# Editing a minibinder against a DUF2958 protein

The target is a bacterial protein containing a DUF2958 domain. Its binding site spans strands, loops and a short helix, mixing aromatic and charged side chains.

Target sequence: MELLTRDLELALPPIHSDAVVAQVKFFTPWTQWTWYAAEASAELADGSEVSLQDPRAEDRVDVIFFGLVYGLEKEYGYWRLSELTEIRGPVGLRIERDLYFTPTPLEECKDPTRLHS

The starting design, an 87-residue binder with three helices: NPFDIDDEEYEEEYEEFLEELEERGMDPEELRAALAARKAHRRIFRRLFEERESLSPEERKEALDEARELYRIVLRVILAALAALAQ

Predicted complex (target, then binder):
Amino acid sequence: MELLTRDLELALPPIHSDAVVAQVKFFTPWTQWTWYAAEASAELADGSEVSLQDPRAEDRVDVIFFGLVYGLEKEYGYWRLSELTEIRGPVGLRIERDLYFTPTPLEECKDPTRLHS
Amino acid sequence: NPFDIDDEEYEEEYEEFLEELEERGMDPEELRAALAARKAHRRIFRRLFEERESLSPEERKEALDEARELYRIVLRVILAALAALAQ
Repeated sequence: MELLTRDLELALPPIHSDAVVAQVKFFTPWTQWTWYAAEASAELADGSEVSLQDPRAEDRVDVIFFGLVYGLEKEYGYWRLSELTEIRGPVGLRIERDLYFTPTPLEECKDPTRLHS
Repeated sequence: NPFDIDDEEYEEEYEEFLEELEERGMDPEELRAALAARKAHRRIFRRLFEERESLSPEERKEALDEARELYRIVLRVILAALAALAQ
């Protein structure tokens, strides 16, 4: 499954944008851990970062996200695309992108462990 | 509000999680460093929220950059834990 699509590259503003809308949800299918991304930047080989809409993003070595992380507790966090794509669950399960997720204000993103609360 | 759980409950929950990881063979020094880093990270985001109207753009960026570096330590442990739970 492709975690970062071209549509998401157009929608995600860069790190430090003060974005308030999550554009994408990633999750582990074998735990409750969930990542809601509101911002992303392309990391270049020289350590600099540019927006995903910058032509230089074509030469990126990774992508850095910012958003909400639900695991044991809700927290803001940063993660790399490579860090999510490298993880393997039981029987080769991988972190997935929620195909039913639509852009949602960060304050409205649900805790997956408290679906009914 | 990501800060609606008190610090004592927050620490206790993570201590229990880290005990489980240590039992699975993770390095206790790394686990303690991750706990400290997570605590410092949470304090920065509390400051960013509570002082949001008084922090300068430069102070905000510096705080966010510091939080980002702390979270790298935390996330490394989280991802190792998620891989270990798959075993």

Every structure and outcome here is computed rather than measured. Each candidate applies script-chosen edits to the working design, the best so far.

## Candidate 1

Problem: Binder P2 touches target K74 and Y76. In helix 3, R68 forms a salt bridge with target E49, and Y71 hydrogen-bonds to target E75. Is P2E+R68F+Y71A stronger or weaker than the start?

Solution: Far weaker, by prediction. No reliable pose emerges, so lost polar bonds are only a possible explanation.

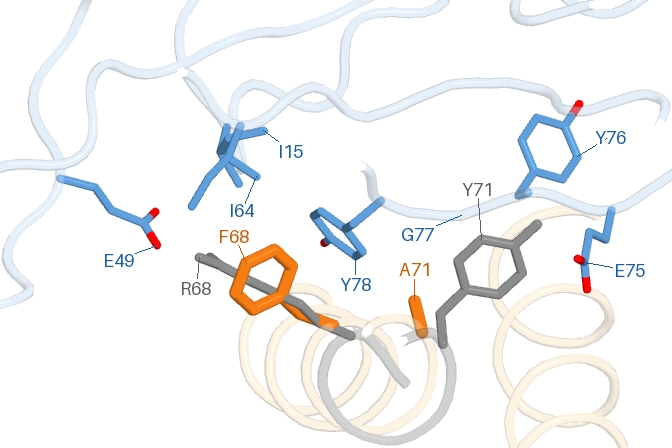
R68F and Y71A (old side chains gray, new orange) near target E49, E75 and Y78 (blue). Here and below, any dashes link polar atoms that lie close in one sampled model; the text follows the consensus of the predictions, so the two can differ.

## Candidate 2

Problem: Binder D65 hydrogen-bonds to target H16, R68 lies against target I64 and Y78, and L79 meets target E83 and I87. Does D65Q+R68I+L79I weaken binding?

Solution: Yes, predicted binding is much weaker. The pose shifts, and Q65 bonds to target E43, G47 and R80 instead. Uncharged I68 cannot pair with target E49, which may remove an anchor.

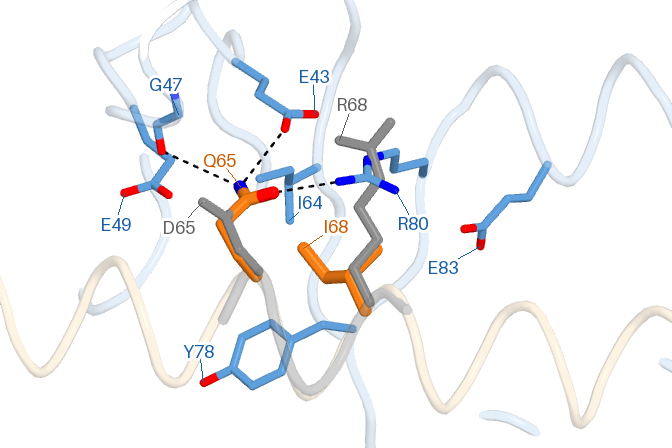
R68I and D65Q near target E43, E49 and R80, with the old binder laid onto the new pose.

## Candidate 3

Problem: In helix 2, binder R38 pairs with target E75, and F45 rests on target F66 and Y76. In helix 3, L75 contacts target W79. Could R38K+F45M+L75V tighten the hold?

Solution: No, the modelled hold is far looser. K38 and M45 keep their partners, but V75 loses target W79. Valine's shorter reach is a plausible cause, though not an isolated one.

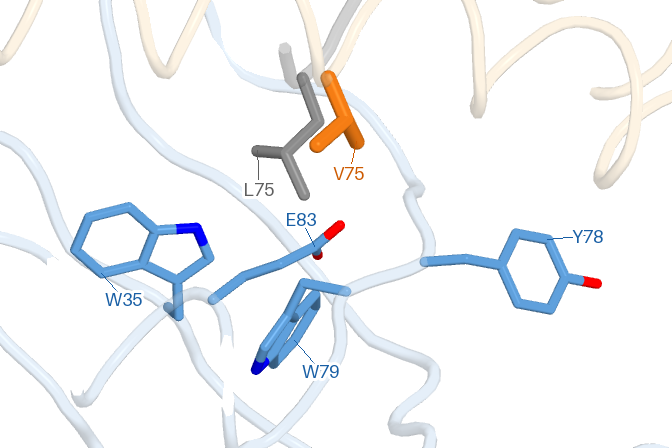
L75V beside target W35, Y78, W79 and E83.

## Candidate 4

Problem: Binder Y14 touches target L72, I44 has no steady partner, and L79 meets target E83 and I87. How does Y14F+I44A+L79I change affinity?

Solution: It is predicted to fall. F14 and I79 keep the same neighbours. Binder K61 loses target H16, but the contacts offer no clear explanation.

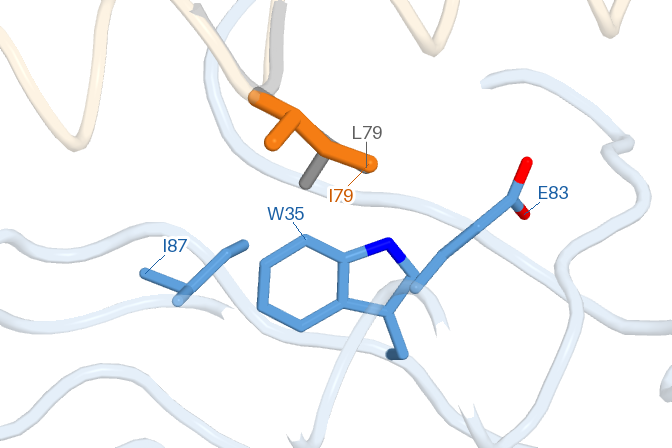
L79I near target W35, E83 and I87.

## Candidate 5

Problem: Binder L82 nestles among target T31, W33 and W35, while M26 and R32 make no lasting contact. Would M26G+R32E+L82A be preferred over the working design?

Solution: No, the working design is expected to bind far better. A82 keeps a backbone hydrogen bond to target W30 but otherwise touches only W33. Alanine probably underfills this aromatic patch, though the other edits could affect the binder's fold.

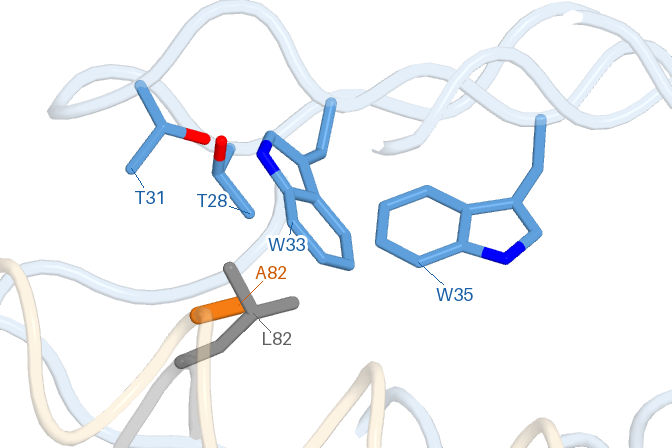
L82A among target T28, T31, W33 and W35.

## Candidate 6

Problem: Binder R38 and Y71 both engage target E75, and I78 leans on target W33. What is the verdict on R38I+Y71L+I78V?

Solution: Strongly detrimental in the prediction, with no dependable pose. Neither isoleucine nor leucine offers target E75 a polar group, which may contribute.

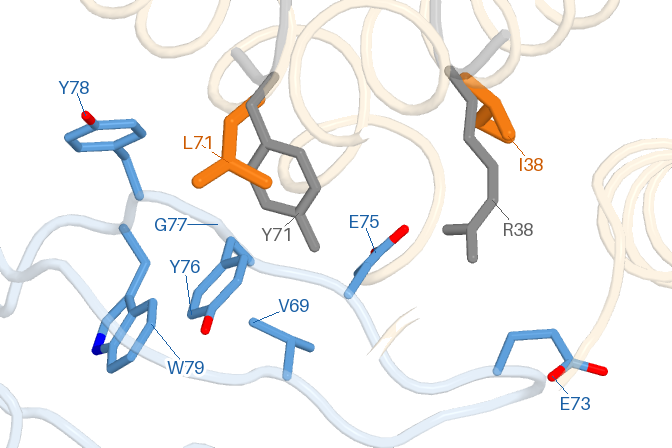
Y71L and R38I near target E73, E75 and Y78, laid onto the earlier design's pose.

## Candidate 7

Problem: Binder E13 touches target L72 and the like-charged E73, while R38 and R68 pair with target E75 and E49. Is E13G+R38W+R68A a stronger or weaker binder?

Solution: Much weaker, as modelled. The binder shifts, and none of the new residues makes firm contact. Losing the arginine salt bridges likely outweighs any relief from repulsion.

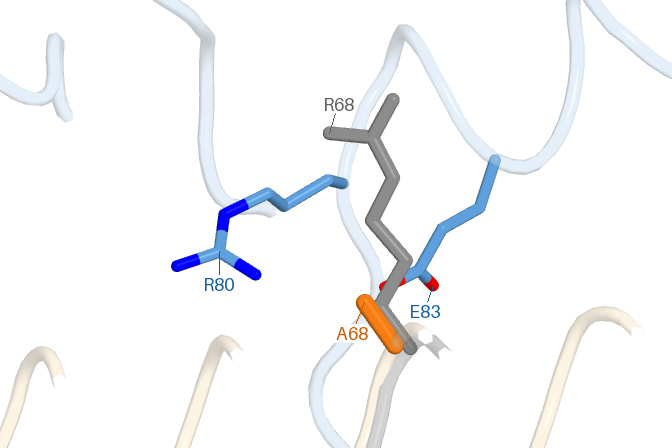
R68A near target R80 and E83, with the old binder laid onto the new pose.

## Candidate 8

Problem: Binder Y71 lies along target E75, G77 and Y78, while I78 and L82 share target W33. Does Y71I+I78S+L82F make a weaker binder?

Solution: Yes, a far weaker one is predicted, and it cannot be placed with confidence. Reshaping so much of helix 3's contact face may spoil the fit.

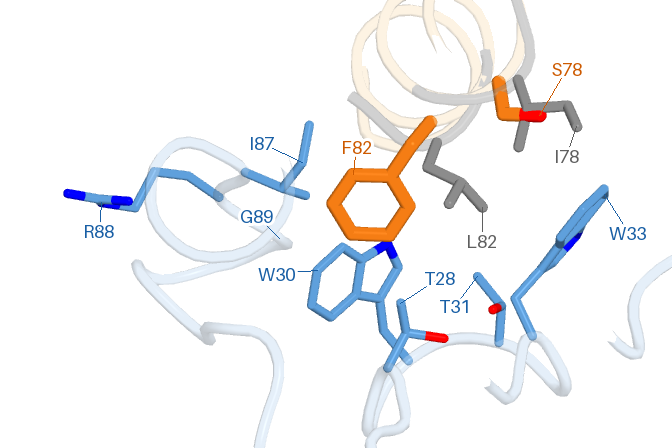
L82F and I78S near target W30, T31 and W33, laid onto the earlier design's pose.

## Candidate 9

Problem: Binder Y10 rests on target E73, while D65 and Y71 hydrogen-bond to target H16 and E75. Could Y10K+D65K+Y71N give a tighter grip?

Solution: No, the computed grip is much looser and the pose uncertain. Asparagine can hydrogen-bond, but probably lacks the reach and broad surface that tyrosine supplies here.

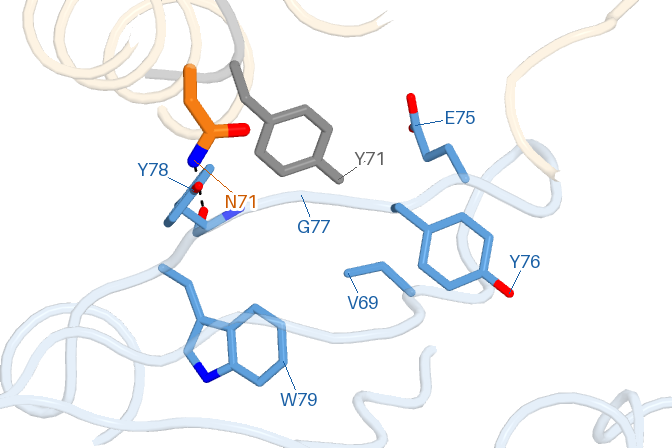
Y71N near target V69, E75, G77 and Y78.

## Candidate 10

Problem: Binder R60 pairs with target D18, Y71 bonds to target E75, and L75 contacts target W79. What does R60Y+Y71S+L75K do to affinity?

Solution: Predicted affinity drops sharply, and no trustworthy pose remains. A lost salt bridge, a missing ring and a charge on the hydrophobic face could each contribute.

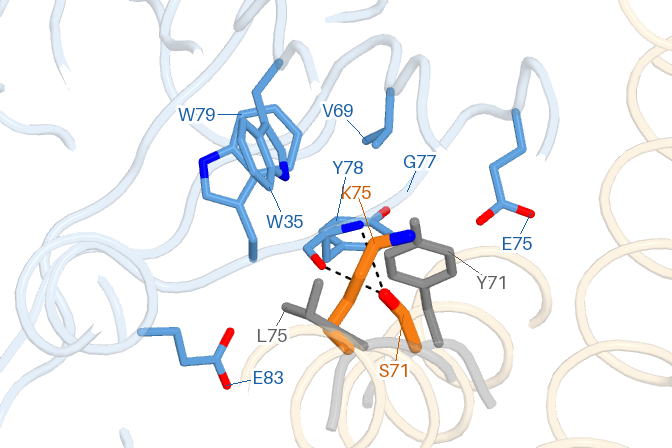
Y71S and L75K near target W35, E75 and W79.

## Candidate 11

Problem: Binder L75 touches target W79, A83 only grazes target R88, and L85 has no steady partner. Would L75M+A83R+L85M be the better choice for engaging the target?

Solution: Yes, it is predicted to bind better and becomes the working design. M75 reaches both target W35 and W79, R83 meets target I87, and M85 finds target T31. Longer, flexible side chains seem to extend helix 3's coverage, although no edit can claim the gain alone.

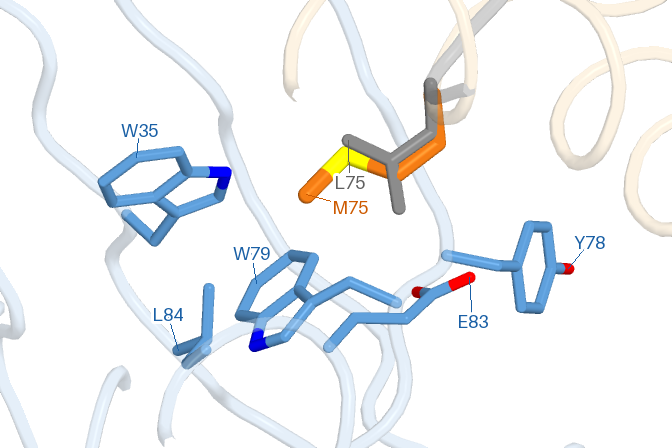
L75M beside target W35, W79 and E83.

## Candidate 12

Problem: Binder F3 touches target Y76, E50 lacks a stable contact, and M75 spans target W35 and W79. What is the verdict on F3Y+E50A+M75Y?

Solution: Detrimental to modelled binding, despite new hydrogen bonds from Y3 to target Y76's backbone and from Y75 to target W35. Binder Y71 loses target V69, and L82 loses target T28 and T31, suggesting that a rigid ring at 75 disturbs nearby packing.

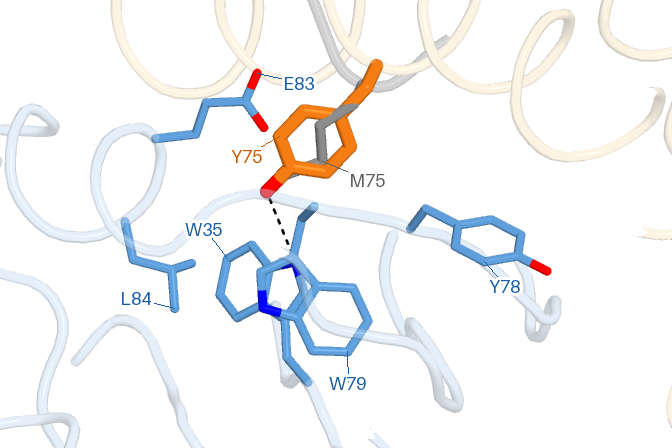
M75Y beside target W35, W79 and E83.

## Candidate 13

Problem: Binder F17 contacts target W33 and L72, Y71 now also touches target V69, and L79 meets target E83 and I87. Is F17Y+Y71W+L79Y stronger or weaker than the working design?

Solution: Far weaker in the prediction, without a credible pose. Every edit adds bulk, so crowding is a reasonable guess.

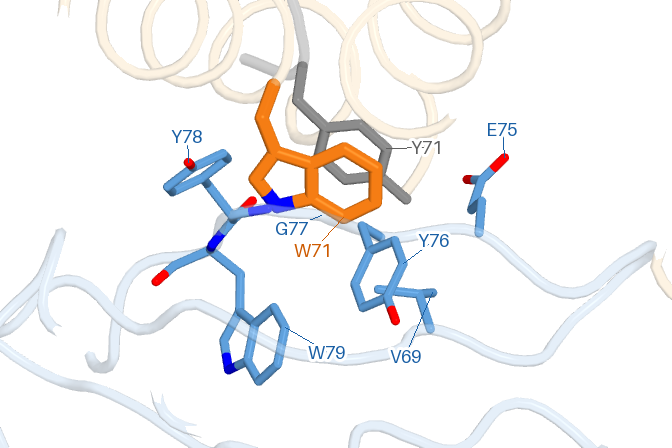
Y71W near target V69, E75 and Y78, laid onto the earlier design's pose.

## Candidate 14

Problem: Binder Y10 touches target E73, R68 pairs with target E49, and Y71 bonds to target E75. Does Y10W+R68L+Y71F weaken the interaction?

Solution: Yes, greatly, as computed. The pose shifts, W10 makes only glancing contact, and L68 packs without a salt bridge. F71 retains only target V69, hinting that tyrosine's hydroxyl helps position its ring, though the other edits may also drive the shift.

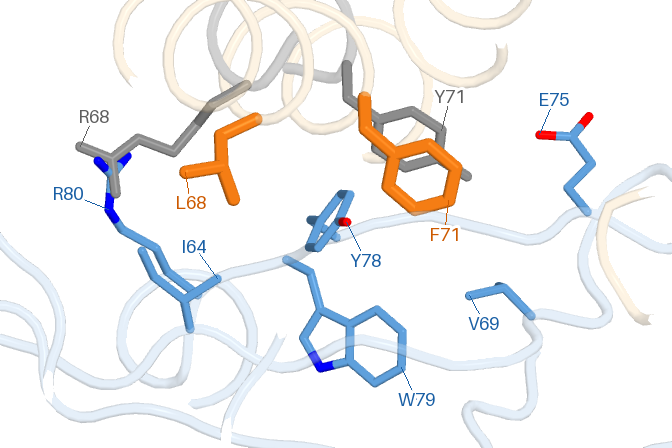
R68L and Y71F near target I64, V69 and Y78, with the old binder laid onto the new pose.

## Candidate 15

Problem: Near the binder's N-terminus, F3 touches target Y76, D7 has no regular partner, and Y10 meets target E73. Could F3V+D7N+Y10K tighten the hold?

Solution: No, the predicted hold stays similar, and the edits are not kept. V3 and K10 keep the same partners, though K10 approaches the like-charged target R114. Neither position appears to need a ring.

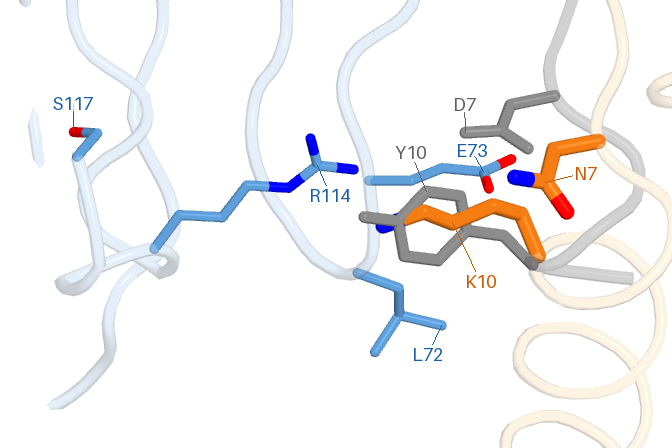
Y10K and D7N near target L72, E73 and R114.

## Candidate 16

Problem: Binder Y10 lies against target E73, while K61 and L64 both touch target H16. How does Y10A+K61R+L64M change affinity?

Solution: It is expected to rise, and this becomes the working design. A10 and R61 preserve their contacts, while M64 switches to target F66. Flexible methionine may suit that aromatic surface, but its effect is not isolated.

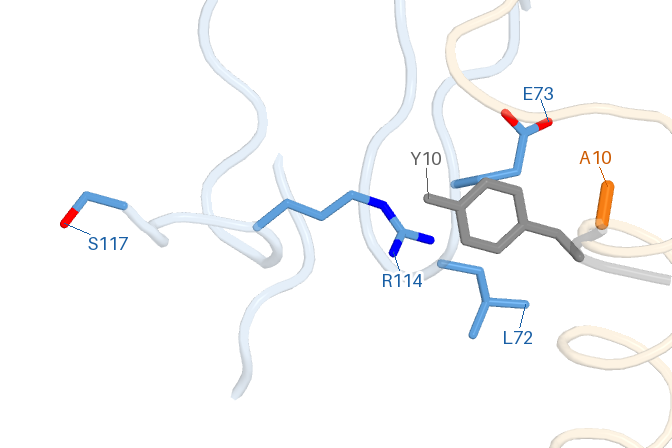
Y10A near target L72, E73 and R114.

## Candidate 17

Problem: Binder F3 now just brushes target E73 and K74, E12 has no steady contact, and D65 bonds to target H16. Would F3Y+E12R+D65E be preferred?

Solution: No, neither design is predicted to bind better, so the working design stays. E65 preserves the hydrogen bond, and Y3 adds one to target Y76's backbone. That may merely replace a bond to water.

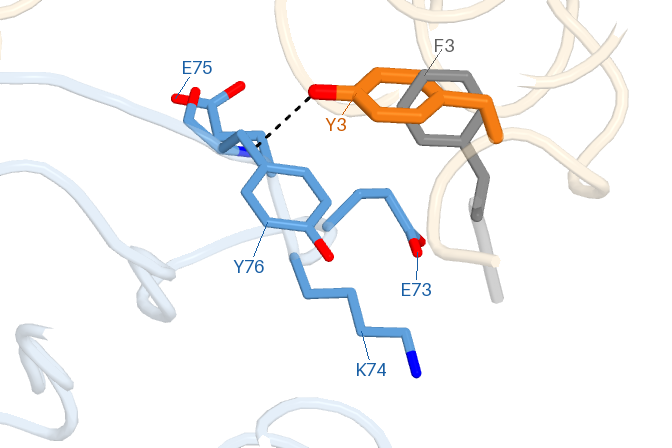
F3Y beside target E73, K74, E75 and Y76.

## Candidate 18

Problem: Binder E13 touches target L72 and bonds to target E73's backbone, R38 pairs with target E73 and E75, and E69 has no lasting partner. What is the verdict on E13R+R38Y+E69R?

Solution: Neutral by prediction, and not carried forward. Y38 gives up the salt bridges, while R13 forms one with target E73. The changes may offset each other.

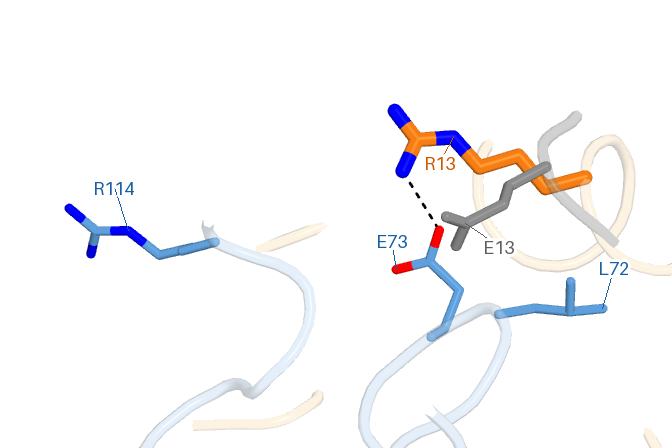
E13R near target L72, E73 and R114.

## Candidate 19

Problem: Binder A10 touches target E73, L82 sits among target T28, T31, W33 and W35, and M85 meets target T31. Is A10G+L82E+M85R stronger or weaker?

Solution: Far weaker, as modelled. E82 hydrogen-bonds to target W30 and W33 and touches I87, but loses leucine's packing, while G10 and R85 hardly reach the target. Partly burying a charge probably costs more than those bonds return.

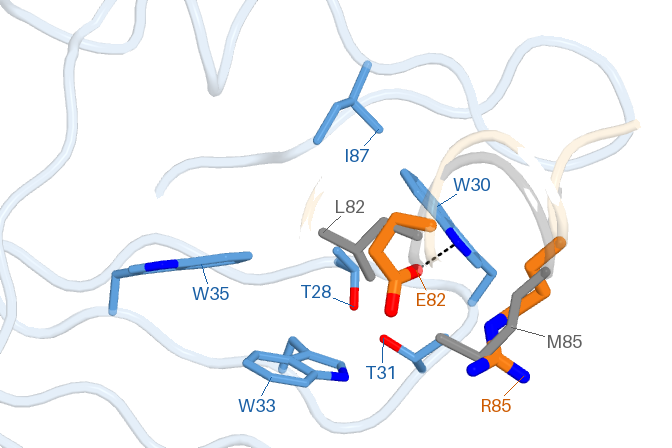
L82E and M85R near target W30, T31, W33 and W35.

## The final design

Candidate 16 is the best overall and is predicted to bind far better than the start, with a confidently modelled interface. It carries Y10A+K61R+L64M+L75M+A83R+L85M.

Final sequence: NPFDIDDEEAEEEYEEFLEELEERGMDPEELRAALAARKAHRRIFRRLFEERESLSPEERREAMDEARELYRIVMRVILAALRAMAQ

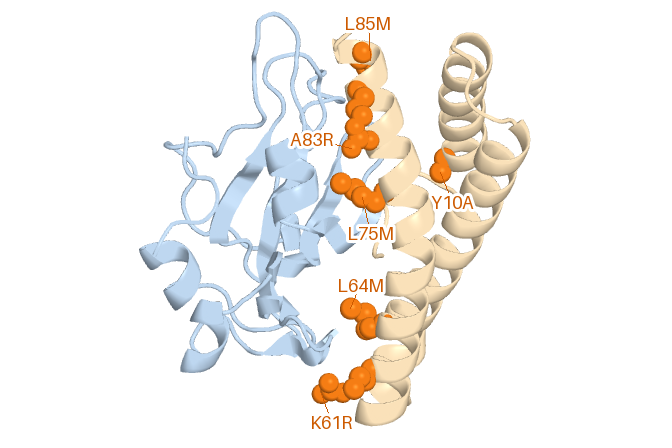
The final complex, with the target pale blue, the binder pale orange and side chains that differ from the start as orange spheres.

## What this target wants

The predictions favor an interface carried by binder helix 3, although grouped edits make each position's role an inference. Tyrosine at 71 lays a ring along a target strand and hydrogen-bonds to its E75. Arginine at 68 combines packing with a salt bridge to target E49. Every candidate replacing either fares far worse.

Near the target's tryptophans, the predictions favor well-fitted hydrophobic side chains: methionine at binder position 75, isoleucine at 78, and leucine at 79 and 82. Methionines at 64 and 85 and arginines at 61 and 83 accompany the gains. Outside helix 3, binder F45 covers target F66 and Y76, and positive charge suits target E73 and E75, while binder positions 3 and 10 tolerate several side chains.

The predictions argue against shrinking or charging binder positions 75 and 82, placing bulky rings at 75, 79 or 82, and trading hydrophobic packing for extra hydrogen bonds.